Substitutions in a minibinder designed against a bacterial thioesterase

The target was a bacterial thioesterase, a member of the enzyme class that hydrolyses thioester bonds. Its binding site comprised an exposed β-strand and a neighbouring helix.

Target sequence: MKDIFPTPGASVTVTDEMCDMNGHMNVRFYQTIPMDYDSNFYHSLGFGEDYISKGYSSFTLEQNISYLKECLKGEVLTPRFRMLNVNKKLYHYVCAICKENDEVAALVETVEIHIDMTIRKSAEMSDEIFKTMADMKKDHDLSDPYPFDIKLKIKSTT

Starting binder, 63 residues: GRRVKIIIEKDGKTYVKEIELPGSLTMDEVVYILAEEVQAFPEEVLEDFLGATITVRYEKDDI

In silico complex, binder last:
Amino acid sequence: MKDIFPTPGASVTVTDEMCDMNGHMNVRFYQTIPMDYDSNFYHSLGFGEDYISKGYSSFTLEQNISYLKECLKGEVLTPRFRMLNVNKKLYHYVCAICKENDEVAALVETVEIHIDMTIRKSAEMSDEIFKTMADMKKDHDLSDPYPFDIKLKIKSTT
Amino acid sequence: GRRVKIIIEKDGKTYVKEIELPGSLTMDEVVYILAEEVQAFPEEVLEDFLGATITVRYEKDDI
Repeated sequence: MKDIFPTPGASVTVTDEMCDMNGHMNVRFYQTIPMDYDSNFYHSLGFGEDYISKGYSSFTLEQNISYLKECLKGEVLTPRFRMLNVNKKLYHYVCAICKENDEVAALVETVEIHIDMTIRKSAEMSDEIFKTMADMKKDHDLSDPYPFDIKLKIKSTT
Repeated sequence: GRRVKIIIEKDGKTYVKEIELPGSLTMDEVVYILAEEVQAFPEEVLEDFLGATITVRYEKDDI
């Protein structure tokens, strides 16, 4: 899966506390694992302390979750990310929950909108943030062709 | 609050729910909404999610 989703997040071992009585990981962790905002992917977007202190952020507009495989107690899961599309207001990416046997347990597609938090309205990214995300997409486009259905579309920001 | 649309698709069936939340919808809230809709216990809903897709759409009237 690294050839399709080049940016890894932190691996997680499925523990008893994450499972039902049959040893199957609870559905809530399929969303929680991809949303580890301390991961290298989210840090690589360019939302540093300076940018956030100026009042900029992003909000989720749409998310699509496909539940593909059960995850069992003791399995090691690695969230892996691919940037699909970027414009001046929106970014669109996928997190795949990857098993050690190279199976995908879930696909989590997300569309985010850039926000000026001082007025809580959409705003264009700075040239620096847009370049950071566009460069990530360019690097991710060097990966193998994306083999899954893309469920979400980037909407017009005008 | 924000209006949120939840679309669940499984086995050729589509479930649609619209709710108003003070913040972002959590997966626990999705589980309880689905369990209520299909009259199941929340801890059993995982089988209903396998092979499913869930779309969460936030209205942007406040952005």

All structures and outcomes described here were computed, and none rests on an experimental measurement. In the starting model, the binder's third strand (G51 to Y58) paired through backbone hydrogen bonds with target L61, Q63, I65 and Y67. At one end of this pairing, binder F49 lay against target V27 and Y67; at the other, binder I63 met target F59, I115 and K121. Each variant was made from the best binder so far, termed the baseline, and compared with it.

1. L46->I altered a binder loop residue that grazed target V27. The predicted effect was inconsequential, and the baseline stood. Isoleucine made the same marginal contact, while binder Q39 gained a hydrogen bond to target N26. Exchanging similar side chains at so peripheral a position probably mattered little.

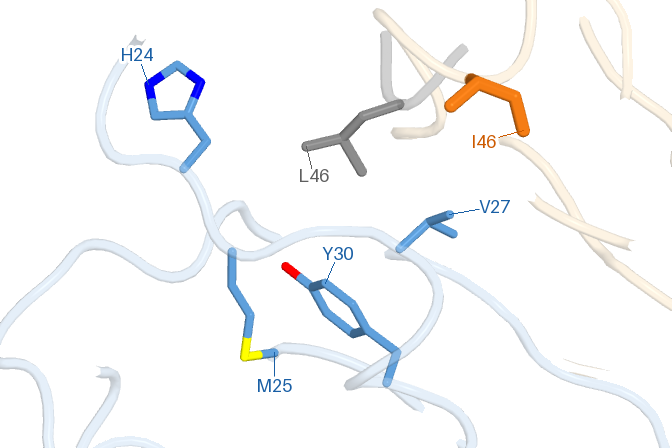
Binder L46->I, with the old side chain in gray, the new one in orange, and target H24, M25, V27 and Y30 in blue. The close-ups each come from a single predicted structure, whose polar contacts are dashed; the text counts only contacts that most of the models share.

2. I54->V shortened a third-strand residue that paired with the backbone of target I65 and rested against target Y67. Predicted binding surpassed that of the baseline, and the substitution was carried forward. Valine preserved both interactions, so the contacts did not explain the gain. A smaller side chain may have let the paired strands sit together more comfortably.

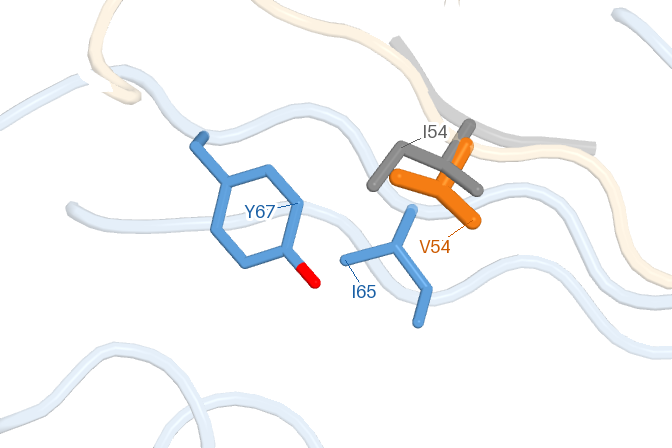
Binder I54->V beside target I65 and Y67.

3. V56->D placed an acid at a third-strand position whose backbone bonded to that of target Q63. The result was a large loss of predicted affinity, and the variant was discarded. No reliable bound arrangement emerged, so new contacts could not be assigned. Aspartate forms strands poorly and is costly to remove from water, and either property could have undermined the pairing.

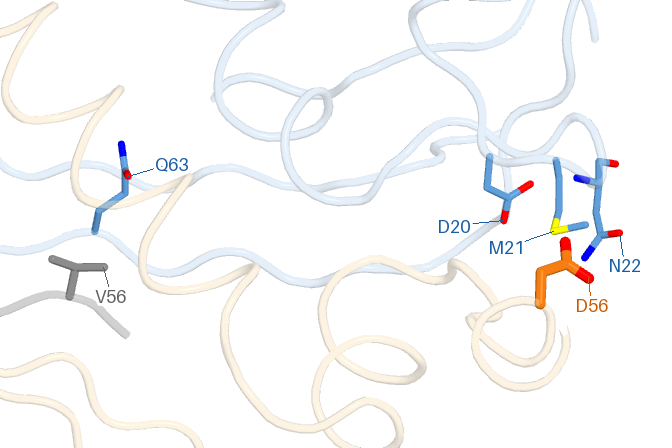
Binder V56->D laid onto the earlier design's pose, with target D20, M21, N22 and Q63.

4. F49->V and T53->W were made together. Binder F49, in a loop, had contacted target V27, Y30 and Y67, and T53, in the third strand, had contacted target S66. The variant was predicted to be a weaker binder than the baseline and was dropped. V49 retained target V27 and Y67 but lost Y30, while W53 touched target S66 and K151. Elsewhere, among other shifts, binder D28 approached the like-charged target D36. Withdrawing an aromatic ring from a hydrophobic patch was a plausible cause, but neither substitution was tested alone.

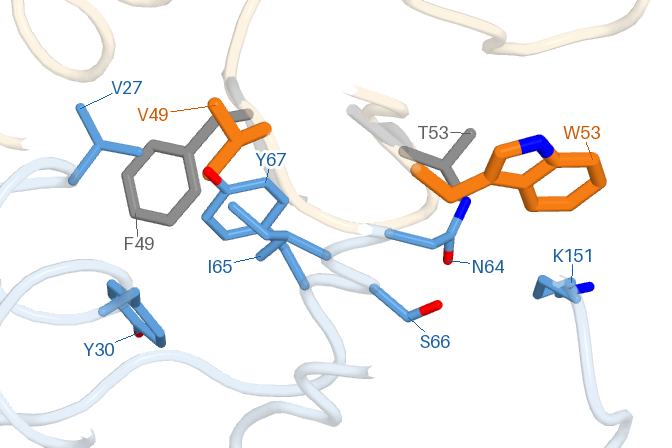
Binder F49->V and T53->W, with target residues including V27, Y30, S66, Y67 and K151.

5. E36->Q neutralised a residue in the binder helix that formed a salt bridge with target R28. Computed binding came out about equal to the baseline, so E36 stayed. Glutamine made no persistent target contact. The bridge apparently contributed little, as is common when water competes for surface charges.

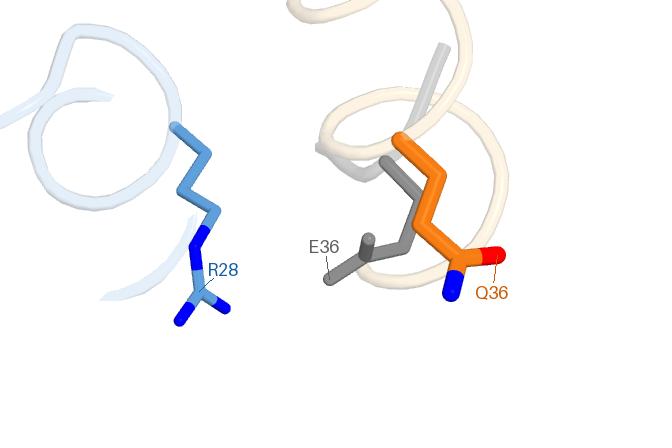
Binder E36->Q near target R28.

6. D28->L replaced an acid in the binder helix that lay against target M35. The change was assessed as neutral for predicted binding and was not kept. Although leucine is chemically suited to methionine, it only brushed M35 and probably buried little additional surface.

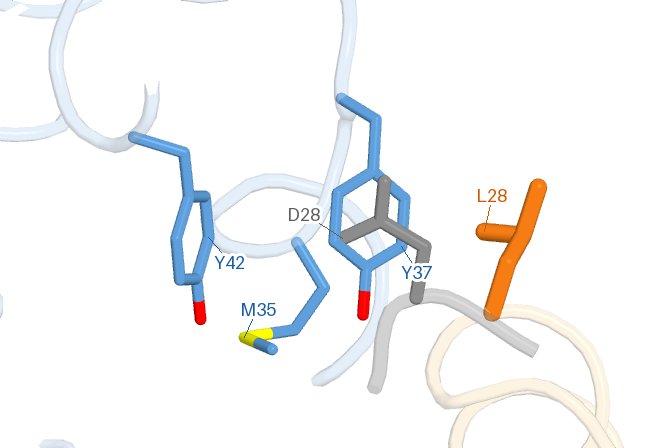
Binder D28->L with target M35, Y37 and Y42.

7. K60->E reversed the charge of a third-strand residue lying near the similarly positive target K155. Modelled binding resembled that of the baseline, which was retained. Glutamate made only a glancing contact with target F59, and binder I63 lost contact with target S122. No salt bridge appeared, and the original repulsion may have been too weak for its removal to matter.

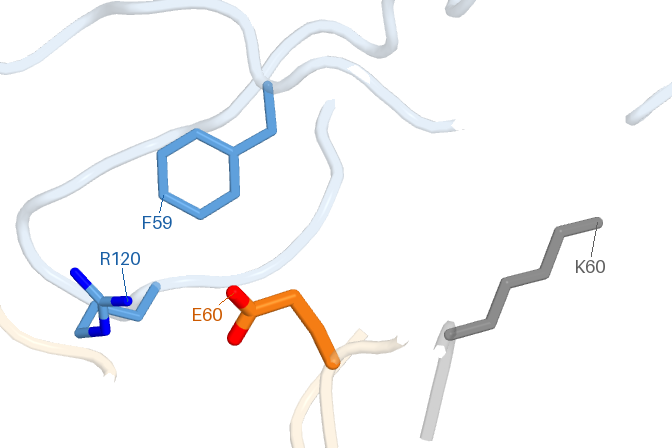
Binder K60->E with target F59 and R120, the old binder laid onto the new pose.

8. L25->F and V56->A combined changes to a loop residue that skimmed target F59 and the strand residue paired with target Q63. Predicted affinity remained at parity, and neither was adopted. F25 still scarcely reached F59, and A56 kept the backbone bond. Unless the two effects cancelled, position 56 tolerated a small neutral side chain, suggesting that the aspartate result involved more than the loss of valine.

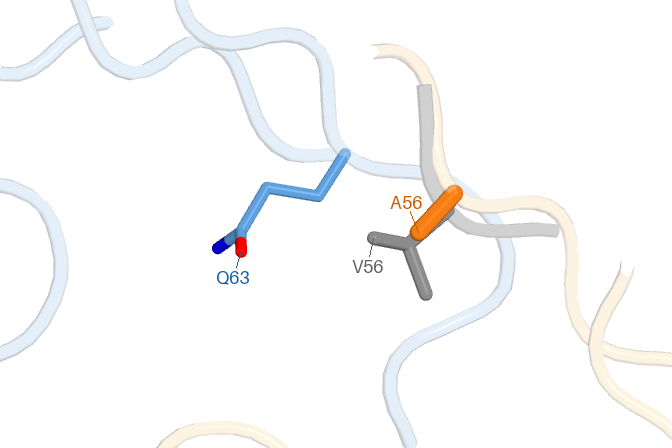
Binder V56->A opposite target Q63.

9. I63->V trimmed the binder's last residue, which contacted target F59, I113, I115, K121 and S122. The variant was predicted to be about as effective a binder as the baseline, and I63 remained. Valine held none of those contacts consistently. The chain end may have been mobile, making its packing less valuable than it looked.

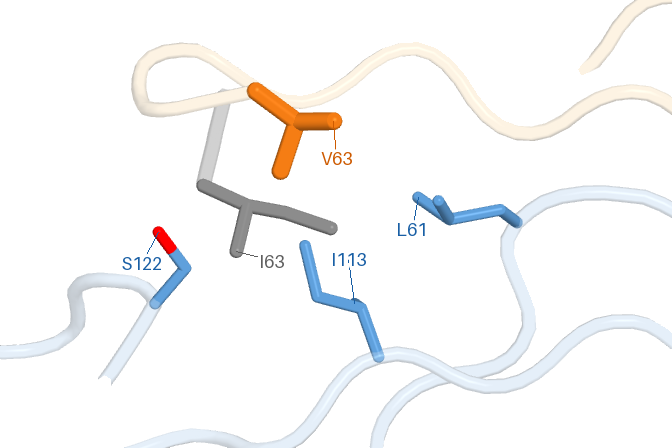
Binder I63->V with target L61, I113 and S122, the old binder laid onto the new pose.

10. V54->N introduced a polar amide where valine paired with target I65 and touched target Y67. Expected binding came out level with the baseline, which kept V54. Asparagine maintained both interactions, while binder T55 gained contact with target E62 and binder I63 lost target S122. Since valine and asparagine are both smaller than isoleucine, size may have mattered more here than hydrophobicity.

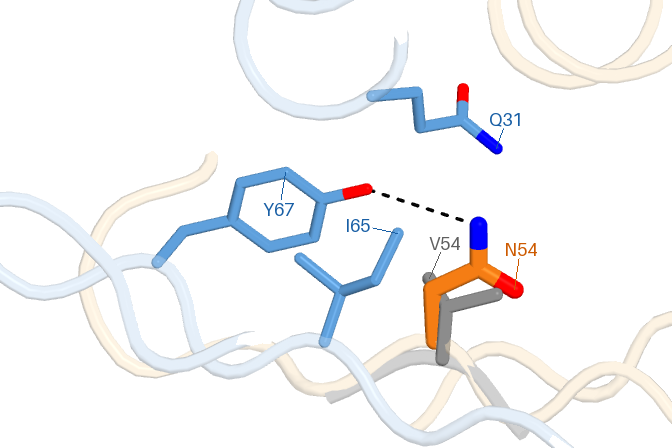
Binder V54->N with target Q31, I65 and Y67.

11. A35->V enlarged a helix residue in light contact with target R28, Q31 and T32. The computed verdict was no appreciable change in binding, and the baseline stood. Valine settled against R28 and Q31, but binder Q39 lost its packing with R28. One contact may simply have been traded for another.

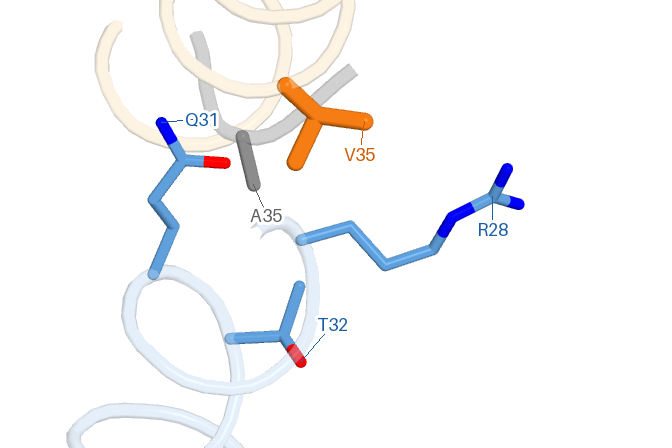
Binder A35->V with target R28, Q31 and T32.

12. G23->E and D62->W changed two loop residues near target R120, which the first bonded through its backbone and the second touched only lightly. Predicted binding was similar to that of the baseline, and both were set aside. E23 lost the hydrogen bond, whereas W62 nestled against target F59, L61, I113 and I115 and paired with the backbone of target S122. Contacts also shifted along the binder helix and third strand. Gains and losses may have offset each other, but the individual effects could not be separated.

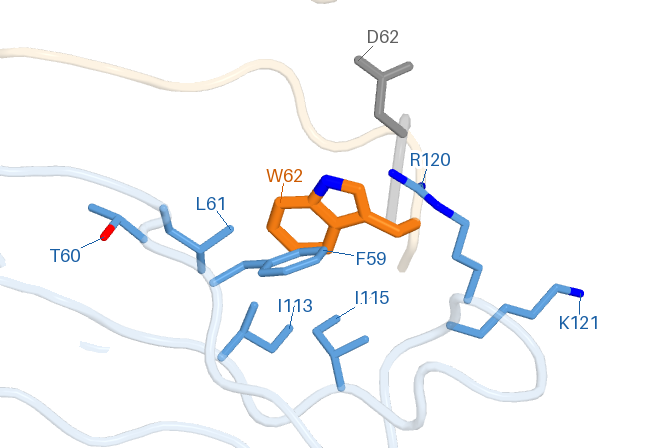
Binder D62->W, with target residues including F59, L61, I113, I115 and R120.

13. V56->I lengthened the strand residue whose backbone paired with target Q63. The variant gave a gain in predicted affinity and became the baseline. The backbone bond persisted. In the helix, binder Q39 gained hydrogen bonds to the backbone of target V27 and R28, and it packed against V27 as binder V38 lost that contact. Isoleucine, uncharged and favourable to strands, may have improved how the binder was seated, although it made no new contact itself.

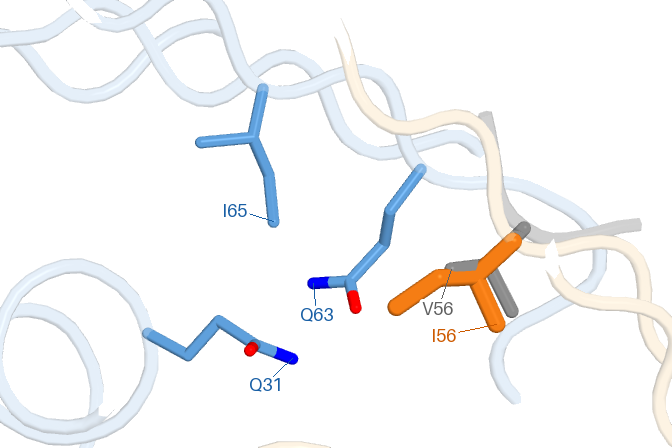
Binder V56->I with target Q31, Q63 and I65.

14. R2->W exchanged a first-strand arginine that leaned on target F59 for an aromatic residue. The variant was predicted to be a stronger binder than the baseline and replaced it. Tryptophan also contacted F59, and its broad ring system probably suited the phenyl ring better. Elsewhere, binder Y32 and Y58 gained packing with target D36 and Q63, respectively, while binder Q39 lost its bonds to the target backbone and binder K60 neared the like-charged target R120.

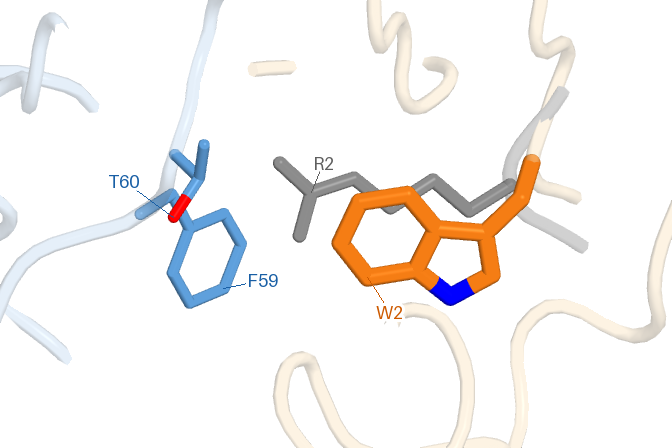
Binder R2->W with target F59 and T60.

15. V31->K put a long, positively charged side chain at a helix position touching target M35. Modelled binding came out stronger than for the baseline, and the substitution was kept. Lysine retained M35, packed against and hydrogen-bonded to target T60, and formed a salt bridge with target E112. Binder Y58 and K60 also gained contact with target F59. The lysine's hydrocarbon stem probably stood in for valine while its amine reached polar partners that valine could not.

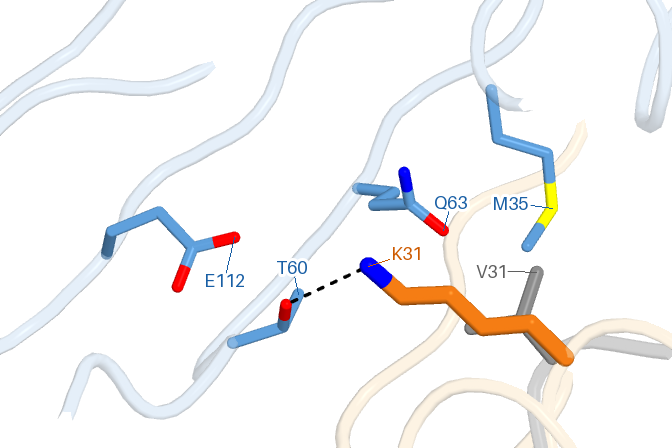
Binder V31->K with target M35, T60, Q63 and E112.

16. L34->V and P42->I altered two helix residues, the first grazing target Q31 and the second lacking any stable target contact. The pair was assessed as beneficial for predicted binding, and both were carried forward. V34 remained marginal, whereas I42 packed against target Y67. Binder V38 gained contact with target Q31 and binder Q39 regained its bonds to the target backbone, while binder D28 and Y58 lost target M35 and F59, respectively. Replacing proline may have regularised the helix while adding hydrophobic contact, but neither substitution could be credited alone.

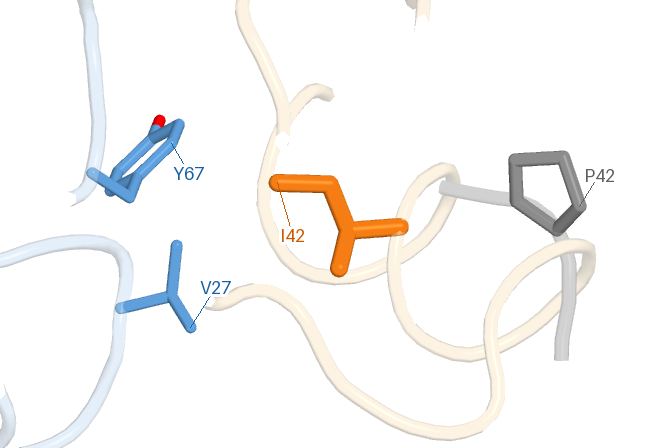
Binder P42->I with target V27 and Y67, the old binder laid onto the new pose.

17. R3->T changed a first-strand residue with no sustained target contact. Predicted binding resembled that of the baseline, and R3 was retained. Threonine likewise did not engage the target, which probably accounted for the lack of effect.

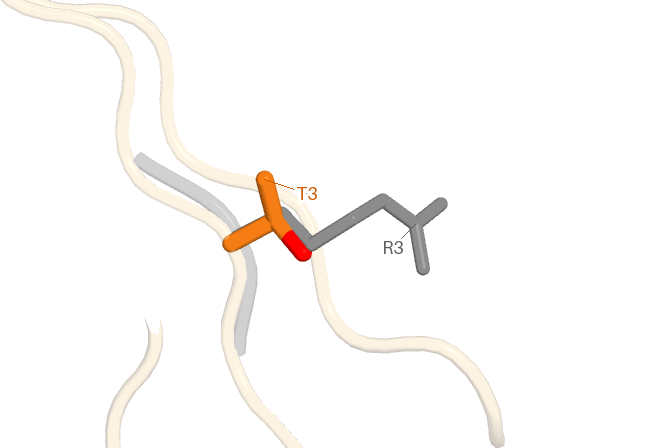
Binder R3->T, with no target residue close enough to be drawn.

The best design was variant 16, which carried R2->W, V31->K, L34->V, P42->I, I54->V and V56->I. Its predicted binding was far better than that of the start, and its interface was modelled with confidence.

Final binder sequence: GWRVKIIIEKDGKTYVKEIELPGSLTMDEVKYIVAEEVQAFIEEVLEDFLGATVTIRYEKDDI

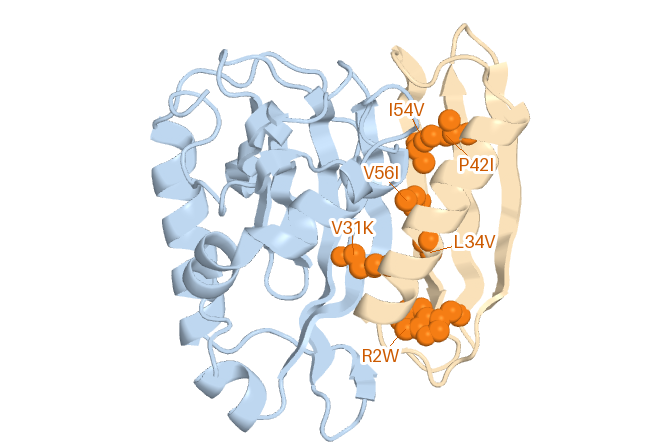
The final complex, with the target in pale blue, the binder in pale orange and side chains that differ from the start as orange spheres.

Overall, the predictions favored a binder strand paired with target L61 to Y67, with a compact residue (valine or asparagine) at binder position 54 and an uncharged one, preferably isoleucine, at 56. Along that strand, binder T55, R57 and Y58 made polar contacts with target N64, E62 and Q63, respectively, although none was varied. Around it, the predictions favored tryptophan at position 2 against target F59 and lysine at 31 spanning target M35, T60 and E112. Hydrophobic cover of target Y67 by binder I42 and F49 also appeared favourable, on the evidence of double substitutions only.

The clearest thing to avoid was aspartate at binder position 56, followed by shrinking F49 together with enlarging T53. Charge changes at binder positions 3, 28, 36 and 60, and adjustments to peripheral loops or the C-terminus, brought no predicted benefit.